# Refining a minibinder against an IPExxxVDY family protein

The target is an IPExxxVDY family protein from Sphingobacteriaceae.

Target sequence: MQRKVFLCPHANFIISFHEYNLSVLNKKILRVNYDFDFALIGIISPMRAYRLCWFLNNQLKMNLEREEDLLLKNEQEEEMFFPKYYFYIEESETDFYLLGNKGTDGYLIPEQKEIDFFMLIYNLPERDGGAVLAKKIKLIQEIQSAFTLDPNKLRSRENLLF

Starting binder: MSAEEALSAEIAAQQLAFFLFLMKRRGLPPSARERLELYELLRRNQTDEGIDRLLQRYIPSLSARKRARFVRQIRRIKERVEEEAQ

A model of the two together, with the target as the first chain:
């Protein structure tokens, strides 16, 4: 008798699909199932965020400006704040973010603790543009490494949806 | 329920999850009534303009540029669900 469910598709009991979905939506923890399409670059450098931002702006002709920190909560509901810089190129509709991986009380991407900063780019126009940009970033003094990552393979990837 | 109705419901459910995540990230947890309302509106409003209006209504702090990005992301959820259903 389990299947009151029935059933029966037509006739006797029409369980409202709307009511079923409401019950599911109210009881279920919904998880984001979205494939990110931005380019992601990991940067390893001992610089503070404001110095890295200055070098990126000066040597790569970016116009990164500090924004309000990225706010996340850990498992204890404690607030974590991560440095965030932003600029936009209108002609290509390209958004650039520079994010600190170490925050006030933890990591933005804990499975990648060796990475100090991420550059996250929407709508990068060139083929292989992320790899090209990582090579340019790597040439900056005091940058030990810069390399592309697949954001969809990160366990903590939802932290990059803001 | 028809396959078409099931697909529409799945699209809206996944779009809702993305939308609720954006709201939660901004300290705007919706009530159960608001979740239902948004779900129904997503089912009926699948144009870019409709989704943009929903973002303005439920997350008014978003800049126009960030809304445009989220509109594209919400549309891509529909495209992916439709591809998987084939």
């Amino acid at each position: 008798m389990q299947r009151k469910v029935f059933l029966c598709p037509h006739a006797n009991f029409i369980i409202s699909f709307h009511e079923y979905n409401l019950s599911v939506l109210n009881k279920k923890i919904l998880r984001v199932n979205y494939d990110f399409d931005f380019a992601l670059i990991g940067i390893i450098s001992p610089m503070r965020a404001y110095r890295l931002c200055w070098f990126l702006n000066n040597q790569l002709k970016m116009n990164l400006e500090r924004e309000e920190d990225l706010l996340l909560k850990n498992e204890q509901e404690e607030e974590m704040f991560f440095p965030k810089y932003y600029f936009y190129i209108e002609e290509s509709e390209t958004d650039f973010y520079l994010l600190g991986n170490k925050g006030t009380d933890g990591y933005l991407i804990p499975e990648q603790k060796e990475i100090d900063f991420f550059m996250l780019i929407y709508n990068l126009p060139e083929r292989d543009g992320g790899a090209v940009l990582a090579k340019k970033i790597k040439l900056i003094q005091e940058i030990q490494s810069a390399f592309t990552l697949d954001p969809n393979k990160l366990r903590s990837r939802e932290n990059l949806l803001f | 329920m028809s396959a078409e109705e099931a697909l529409s419901a799945e699209i809206a459910a996944q779009q809702l999850a993305f939308f609720l995540f954006l709201m939660k990230r901004r300290g705007l947890p919706p009530s159960a009534r608001e979740r239902l309302e948004l779900y129904e509106l997503l089912r009926r409003n699948q144009t870019d303009e409709g989704i943009d209006r929903l973002l303005q209504r439920y997350i008014p702090s978003l800049s126009a540029r960030k809304r445009a990005r989220f509109v594209r992301q919400i549309r891509r959820i529909k495209e992916r669900v439709e591809e998987e259903a084939q």

All structures and binding changes described here are computed predictions, not measurements.

## Trial 1

The binder receives R25->M, R65->H and R69->M. These arginines hydrogen-bond, respectively, to the target's L161 backbone, Y88, and both Y97 and the F162 backbone. When the substitutions are modeled, the complex is strongly destabilized. No reliable binding geometry emerges, perhaps because several polar anchors disappear together.

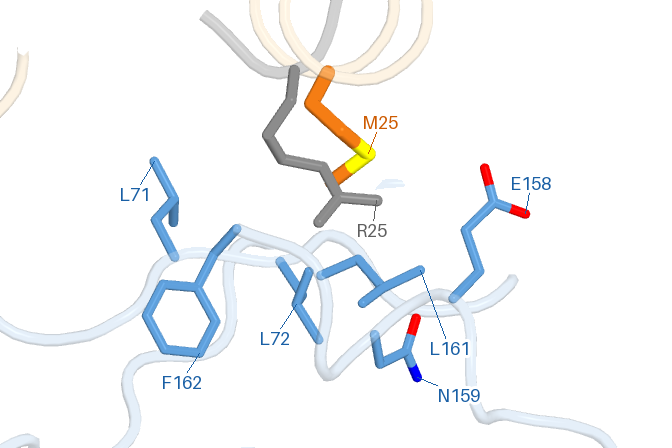
R25->M, with the old side chain gray and the new one orange, near target L72, L161 and F162 in blue. Only one of the repeated predictions is pictured each time, with dashes for its possible hydrogen bonds; the discussion ignores those that don't recur across predictions.

## Trial 2

Next come Q14->L, R35->H and R72->H. Binder R35 hydrogen-bonds to target N26, while Q14 and R72 graze target N33 and N123. The set appears to impair predicted binding severely. The binder shifts, with L14 against target L25 and K28, and neither histidine finds a lasting partner. Lost packing on target V32, Y34 and L72 may contribute.

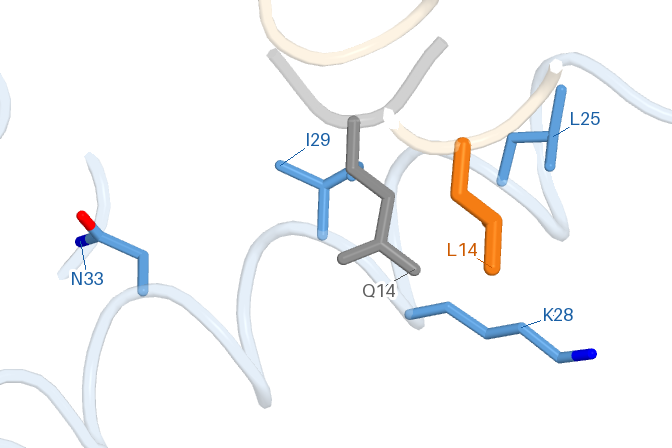
Q14->L with target L25, K28 and N33.

## Trial 3

This trial combines A9->M, F21->M and R25->L. Binder A9 has no stable contact, F21 touches target V32, E158 and L161, and R25 meets target L72 and L161. Introduced into the working design, the substitutions produce a large predicted loss in binding. Binder M21 and L25 both find packing, but the binder moves and position 25 loses its backbone hydrogen bond, which hydrophobic contact may not replace.

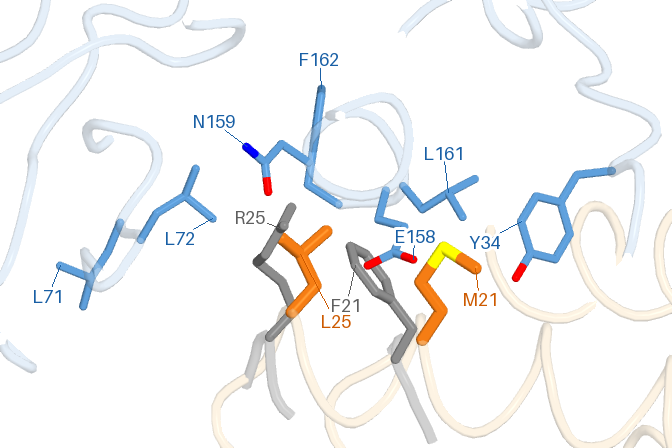
R25->L and F21->M with target Y34, L72 and L161.

## Trial 4

Three binder phenylalanines change: F19->I, F21->V and F70->N. F21 rests against target V32, E158 and L161, F70 brushes target L161 and F162, and F19 has no lasting contact. Predicted affinity stands above that of the working design, so all three are carried forward. Binder V21 retains target E158 and L161, I19 and N70 make no stable contacts, and R25 gains target F162. Less bulk may let helix 1 settle better, though no substitution can be credited alone.

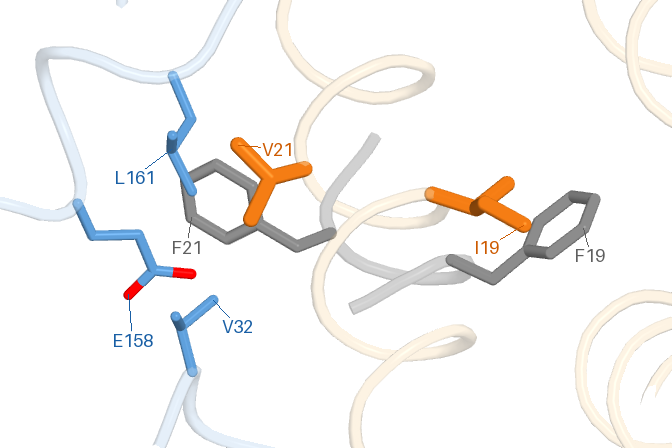
F21->V and F19->I with target V32, E158 and L161.

## Trial 5

The substitutions are G27->Y, Q73->I and R76->K. Binder G27 skims target L71, Q73 touches target Y122, and R76 forms a salt bridge with target D37. If the binder takes these on, its engagement is expected to be greatly impaired. The variant cannot be placed reliably, so contacts offer no explanation.

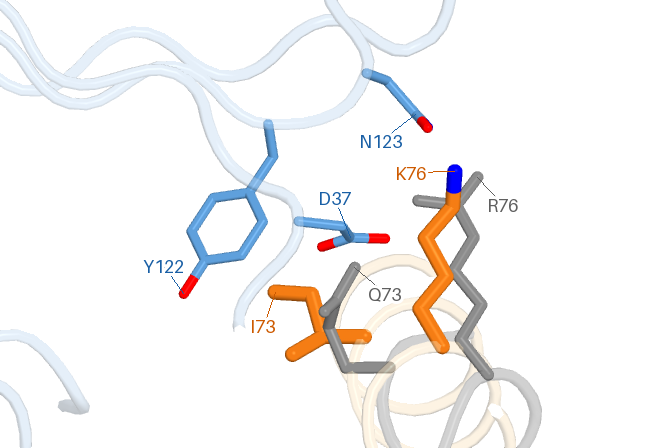
R76->K and Q73->I, overlaid on the working design's pose, with target D37 and Y122.

## Trial 6

Helix 1 receives Q14->Y, L22->M and R25->F. Binder Q14 contacts target N33, binder L22 touches target F162, and R25 hydrogen-bonds to the target backbone at E158 and L161. Predicted binding is far worse than that of the working design. No dependable complex emerges; one possible cause is that a phenylalanine ring cannot donate those hydrogen bonds.

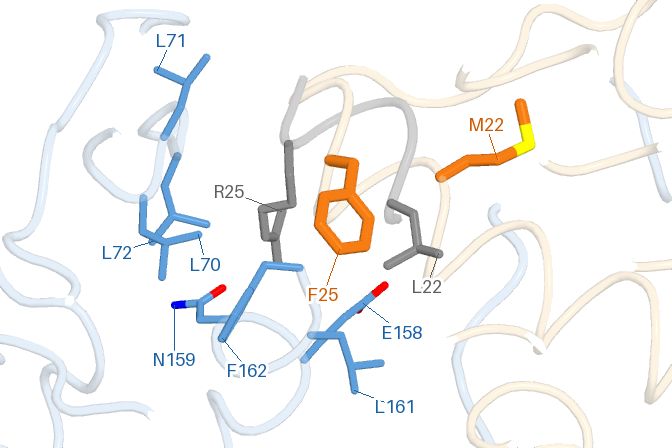
R25->F and L22->M, overlaid on the working design's pose, with target L72, L161 and F162.

## Trial 7

Here the binder takes A17->G, R25->T and R69->G. A17 touches target L30, R25 holds the target backbone, and R69 engages target Y97, Y122 and F162. When this set is modeled, the complex is markedly destabilized. In the shifted binder, both glycines lose contact and T25 bonds only to target L161. Glycine may also loosen the helices.

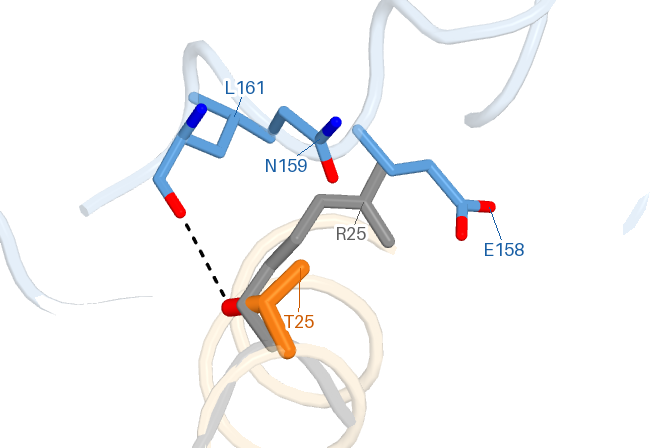
R25->T with target E158, N159 and L161, the old binder overlaid on the new pose.

## Trial 8

This trial makes R35->Y, E40->Q and R69->Y. Binder R35 and E40 graze target N26 and H18, while R69 hydrogen-bonds to target Y97 and F162. The combination appears to impair modeled binding. The binder moves, with Y35 against target F17, Y20 and L25, and Y69 bonded to target D37. These gains may not repay the loss of R69's bonds.

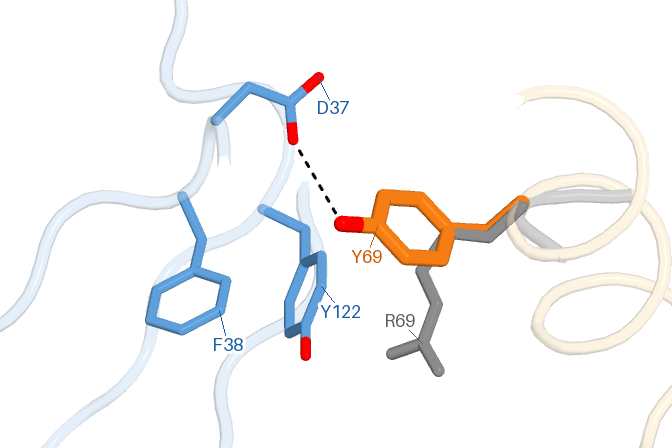
R69->Y with target D37, F38 and Y122, the old binder overlaid on the new pose.

## Trial 9

Next are R25->Y, L36->A and Q73->L. Binder R25 bonds to the target backbone, L36 touches target L22, and Q73 touches target Y122. In the working design, these produce a steep loss in predicted binding. The binder's placement becomes uncertain. Tyrosine may fit poorly at position 25, and alanine offers less packing surface than leucine.

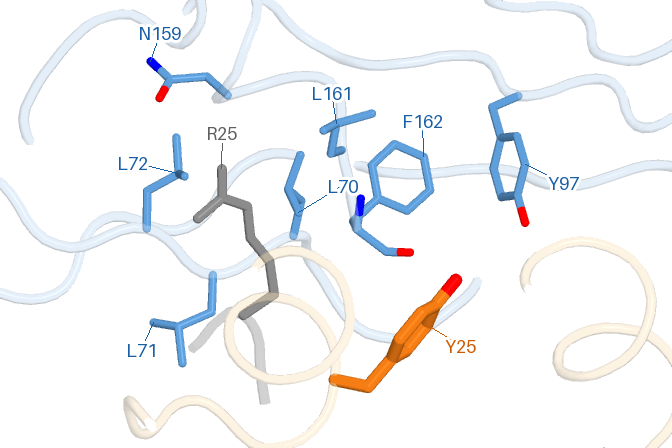
R25->Y, overlaid on the working design's pose, with target L72, L161 and F162.

## Trial 10

The binder receives F18->W, R25->E and L36->S. F18 and L36 lie against target L161 and L22, respectively, and R25 bonds to the target backbone. Computed affinity falls far below that of the working design. No trustworthy arrangement is found, plausibly in part because glutamate cannot donate hydrogen bonds to backbone carbonyls.

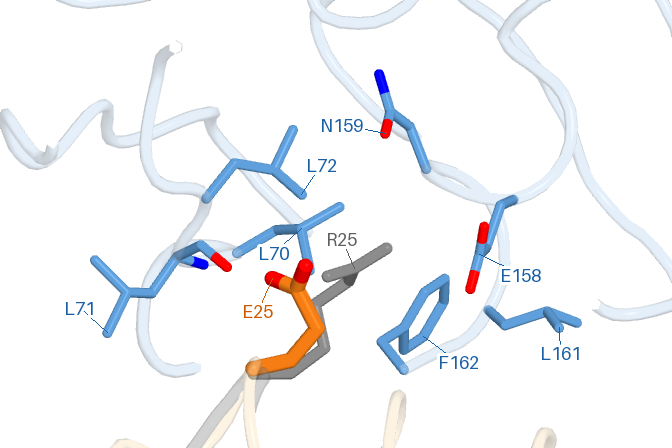
R25->E, overlaid on the working design's pose, with target E158, L161 and F162.

## Trial 11

This set is L36->F, Y39->W and K66->L. Binder L36 and Y39 touch target L22 and L25, while K66 pairs with target E67 and leans on target Y86. With these changes, engagement is predicted to be impaired. Both larger rings keep their partners, but the binder shifts and its salt bridges to target E67 and D37 disappear, which may explain the decline.

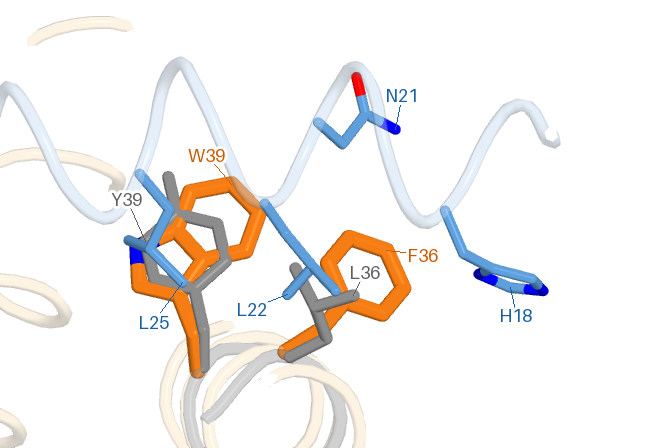
L36->F and Y39->W with target N21, L22 and L25, the old binder overlaid on the new pose.

## Trial 12

Now the binder takes L22->E, R25->N and A32->E. Its L22 touches target F162, R25 bonds to target E158 and L161, and A32 has no regular partner. Modeled binding is much worse than that of the working design. Binder E22 loses contact, N25 only grazes target L161, and E32 meets target L22 as the binder shifts. A charge probably suits the hydrophobic patch around target F162 poorly.

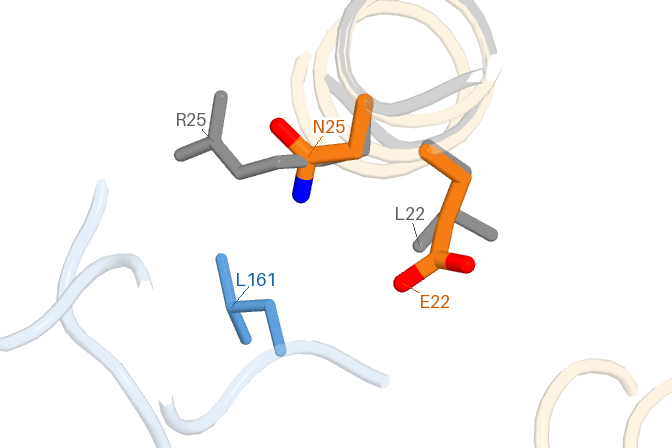
R25->N and L22->E with target L161, the old binder overlaid on the new pose.

## Trial 13

The substitutions are R25->N, A32->D and R76->L. Binder R25 holds the target backbone, A32 lacks a stable contact, and R76 pairs with target D37. When they are modeled, the complex is stabilized, and this becomes the working design. Binder N25 keeps the backbone bonds to target E158 and L161 and the packing on target L72. Binder D32 brushes target N26, and L76 leaves the interface.

Asparagine's amide can evidently donate the bonds that arginine supplies. This suggests that the loss in trial 12 involves L22->E or A32->E, although the source of the present gain is not isolated.

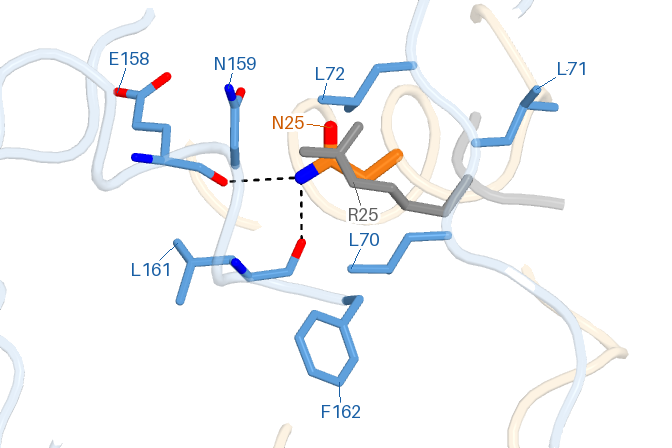
R25->N with target L72, E158 and L161.

## Trial 14

Next come V21->I, R65->K and R69->K. Binder V21 touches target E158 and L161. Both arginines form salt bridges with target D95, and between them they hydrogen-bond to target Y86, E93 and Y97. The set appears to weaken predicted binding sharply. All three new residues retain packing, but those polar bonds vanish. Lysine's single amine probably cannot reproduce the network made by arginine's broad guanidinium group.

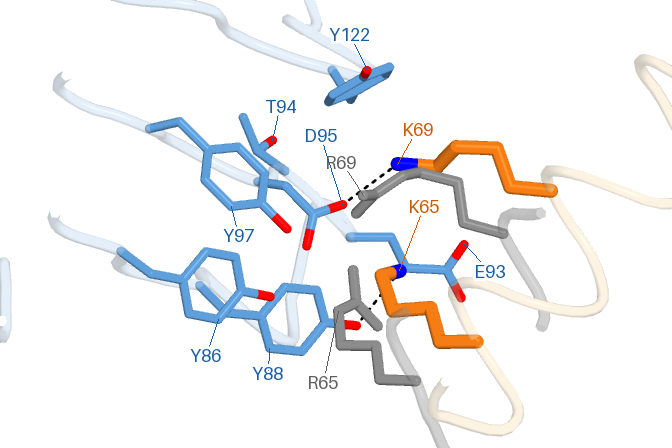
R65->K and R69->K with target Y88, D95, Y97 and Y122.

## Trial 15

This trial makes A17->Y, R35->K and S61->Q. Binder A17 touches target L30, R35 hydrogen-bonds to target N26, and S61 has no lasting contact. Introduced together, they produce a predicted loss in binding. Binder Y17 reaches target I29, V32, Y34 and E158, while K35 meets target L22. The ring may displace the binder, whose R69 loses its salt bridge to target D95.

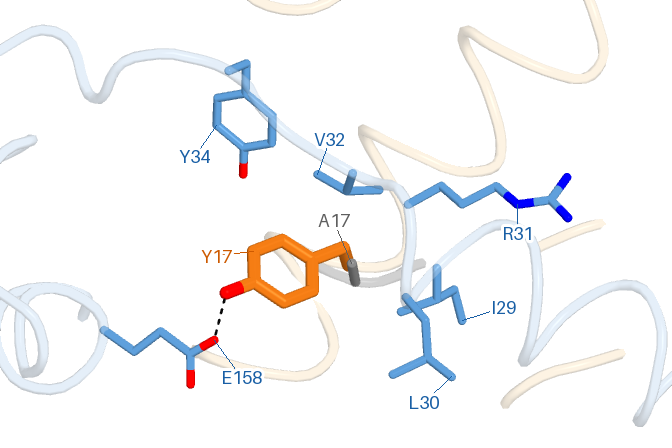
A17->Y with target I29, V32, Y34 and E158.

## Trial 16

Here A17->Y accompanies P29->K and Q56->R. Of the original residues, only A17 has a consistent partner, target L30. Predicted affinity stands below that of the working design. Binder Y17 spreads across target I29 through V32 and bonds to target E158, while K29 and R56 stay unengaged. The binder shifts again, supporting the inference that tyrosine is too bulky here.

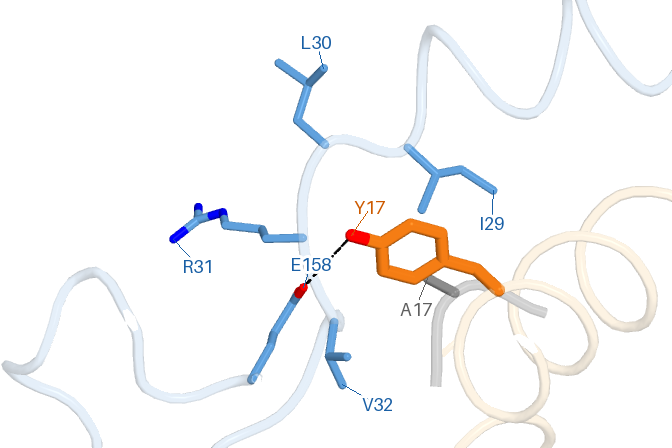
A17->Y with target I29, L30, R31, V32 and E158.

## Trial 17

The binder receives R35->Q, R44->K and R69->Q. R35 bonds to target N26, R44 has no stable partner, and R69 engages target D95, Y97 and Y122. If the binder takes these on, its engagement is expected to be impaired. Binder Q35 merely skims target L25. Q69 keeps the same partners but cannot form a salt bridge, suggesting that charge matters there.

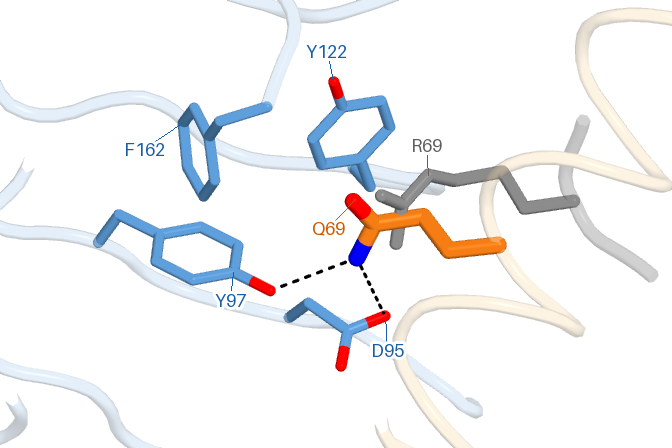
R69->Q with target D95, Y97 and Y122.

## What the target wants from a binder

The best design comes from trial 13 and carries F19->I, F21->V, R25->N, A32->D, F70->N and R76->L. Its predicted binding is far better than that of the starting binder.

Final binder: MSAEEALSAEIAAQQLAFILVLMKNRGLPPSDRERLELYELLRRNQTDEGIDRLLQRYIPSLSARKRARNVRQIRLIKERVEEEAQ

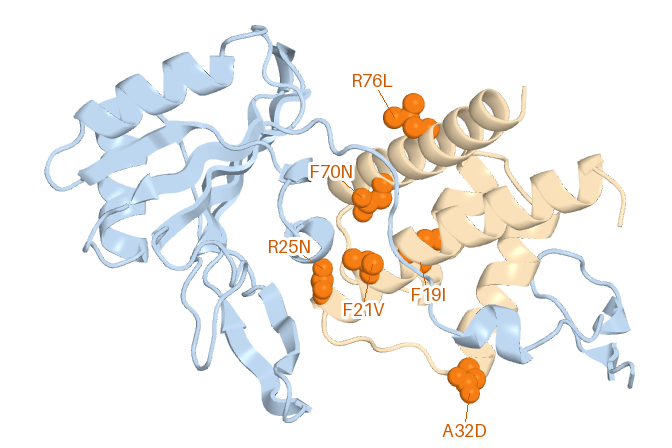
The final complex, with the target pale blue, the binder pale orange and the substituted side chains as orange spheres.

Because every trial changes several residues, preferences at single positions are inferences. On binder helix 1, the predictions favor hydrophobic F18, V21 and L22 around target L161 and F162, and a small alanine at position 17. At position 25 they favor a hydrogen-bond donor, asparagine or arginine, that reaches the target backbone at E158 and L161.

On helix 4, they favor arginines at 65 and 69 against target D95 and nearby tyrosines, with lysine at 66 beside target E67. Binder Q73, I77 and R80 cover target Y34, while the salt bridge from position 76 appears dispensable. On helix 2, binder R35, L36 and Y39 meet target N26, L22 and L25, respectively.

The predictions disfavor designs with hydrophobic, aromatic, acidic or threonine side chains at binder position 25, glutamate at 22, tyrosine at 17, or replacements for R65 and R69, even by lysine. In these models, new packing tends not to compensate for shifting the binder and breaking its polar bonds.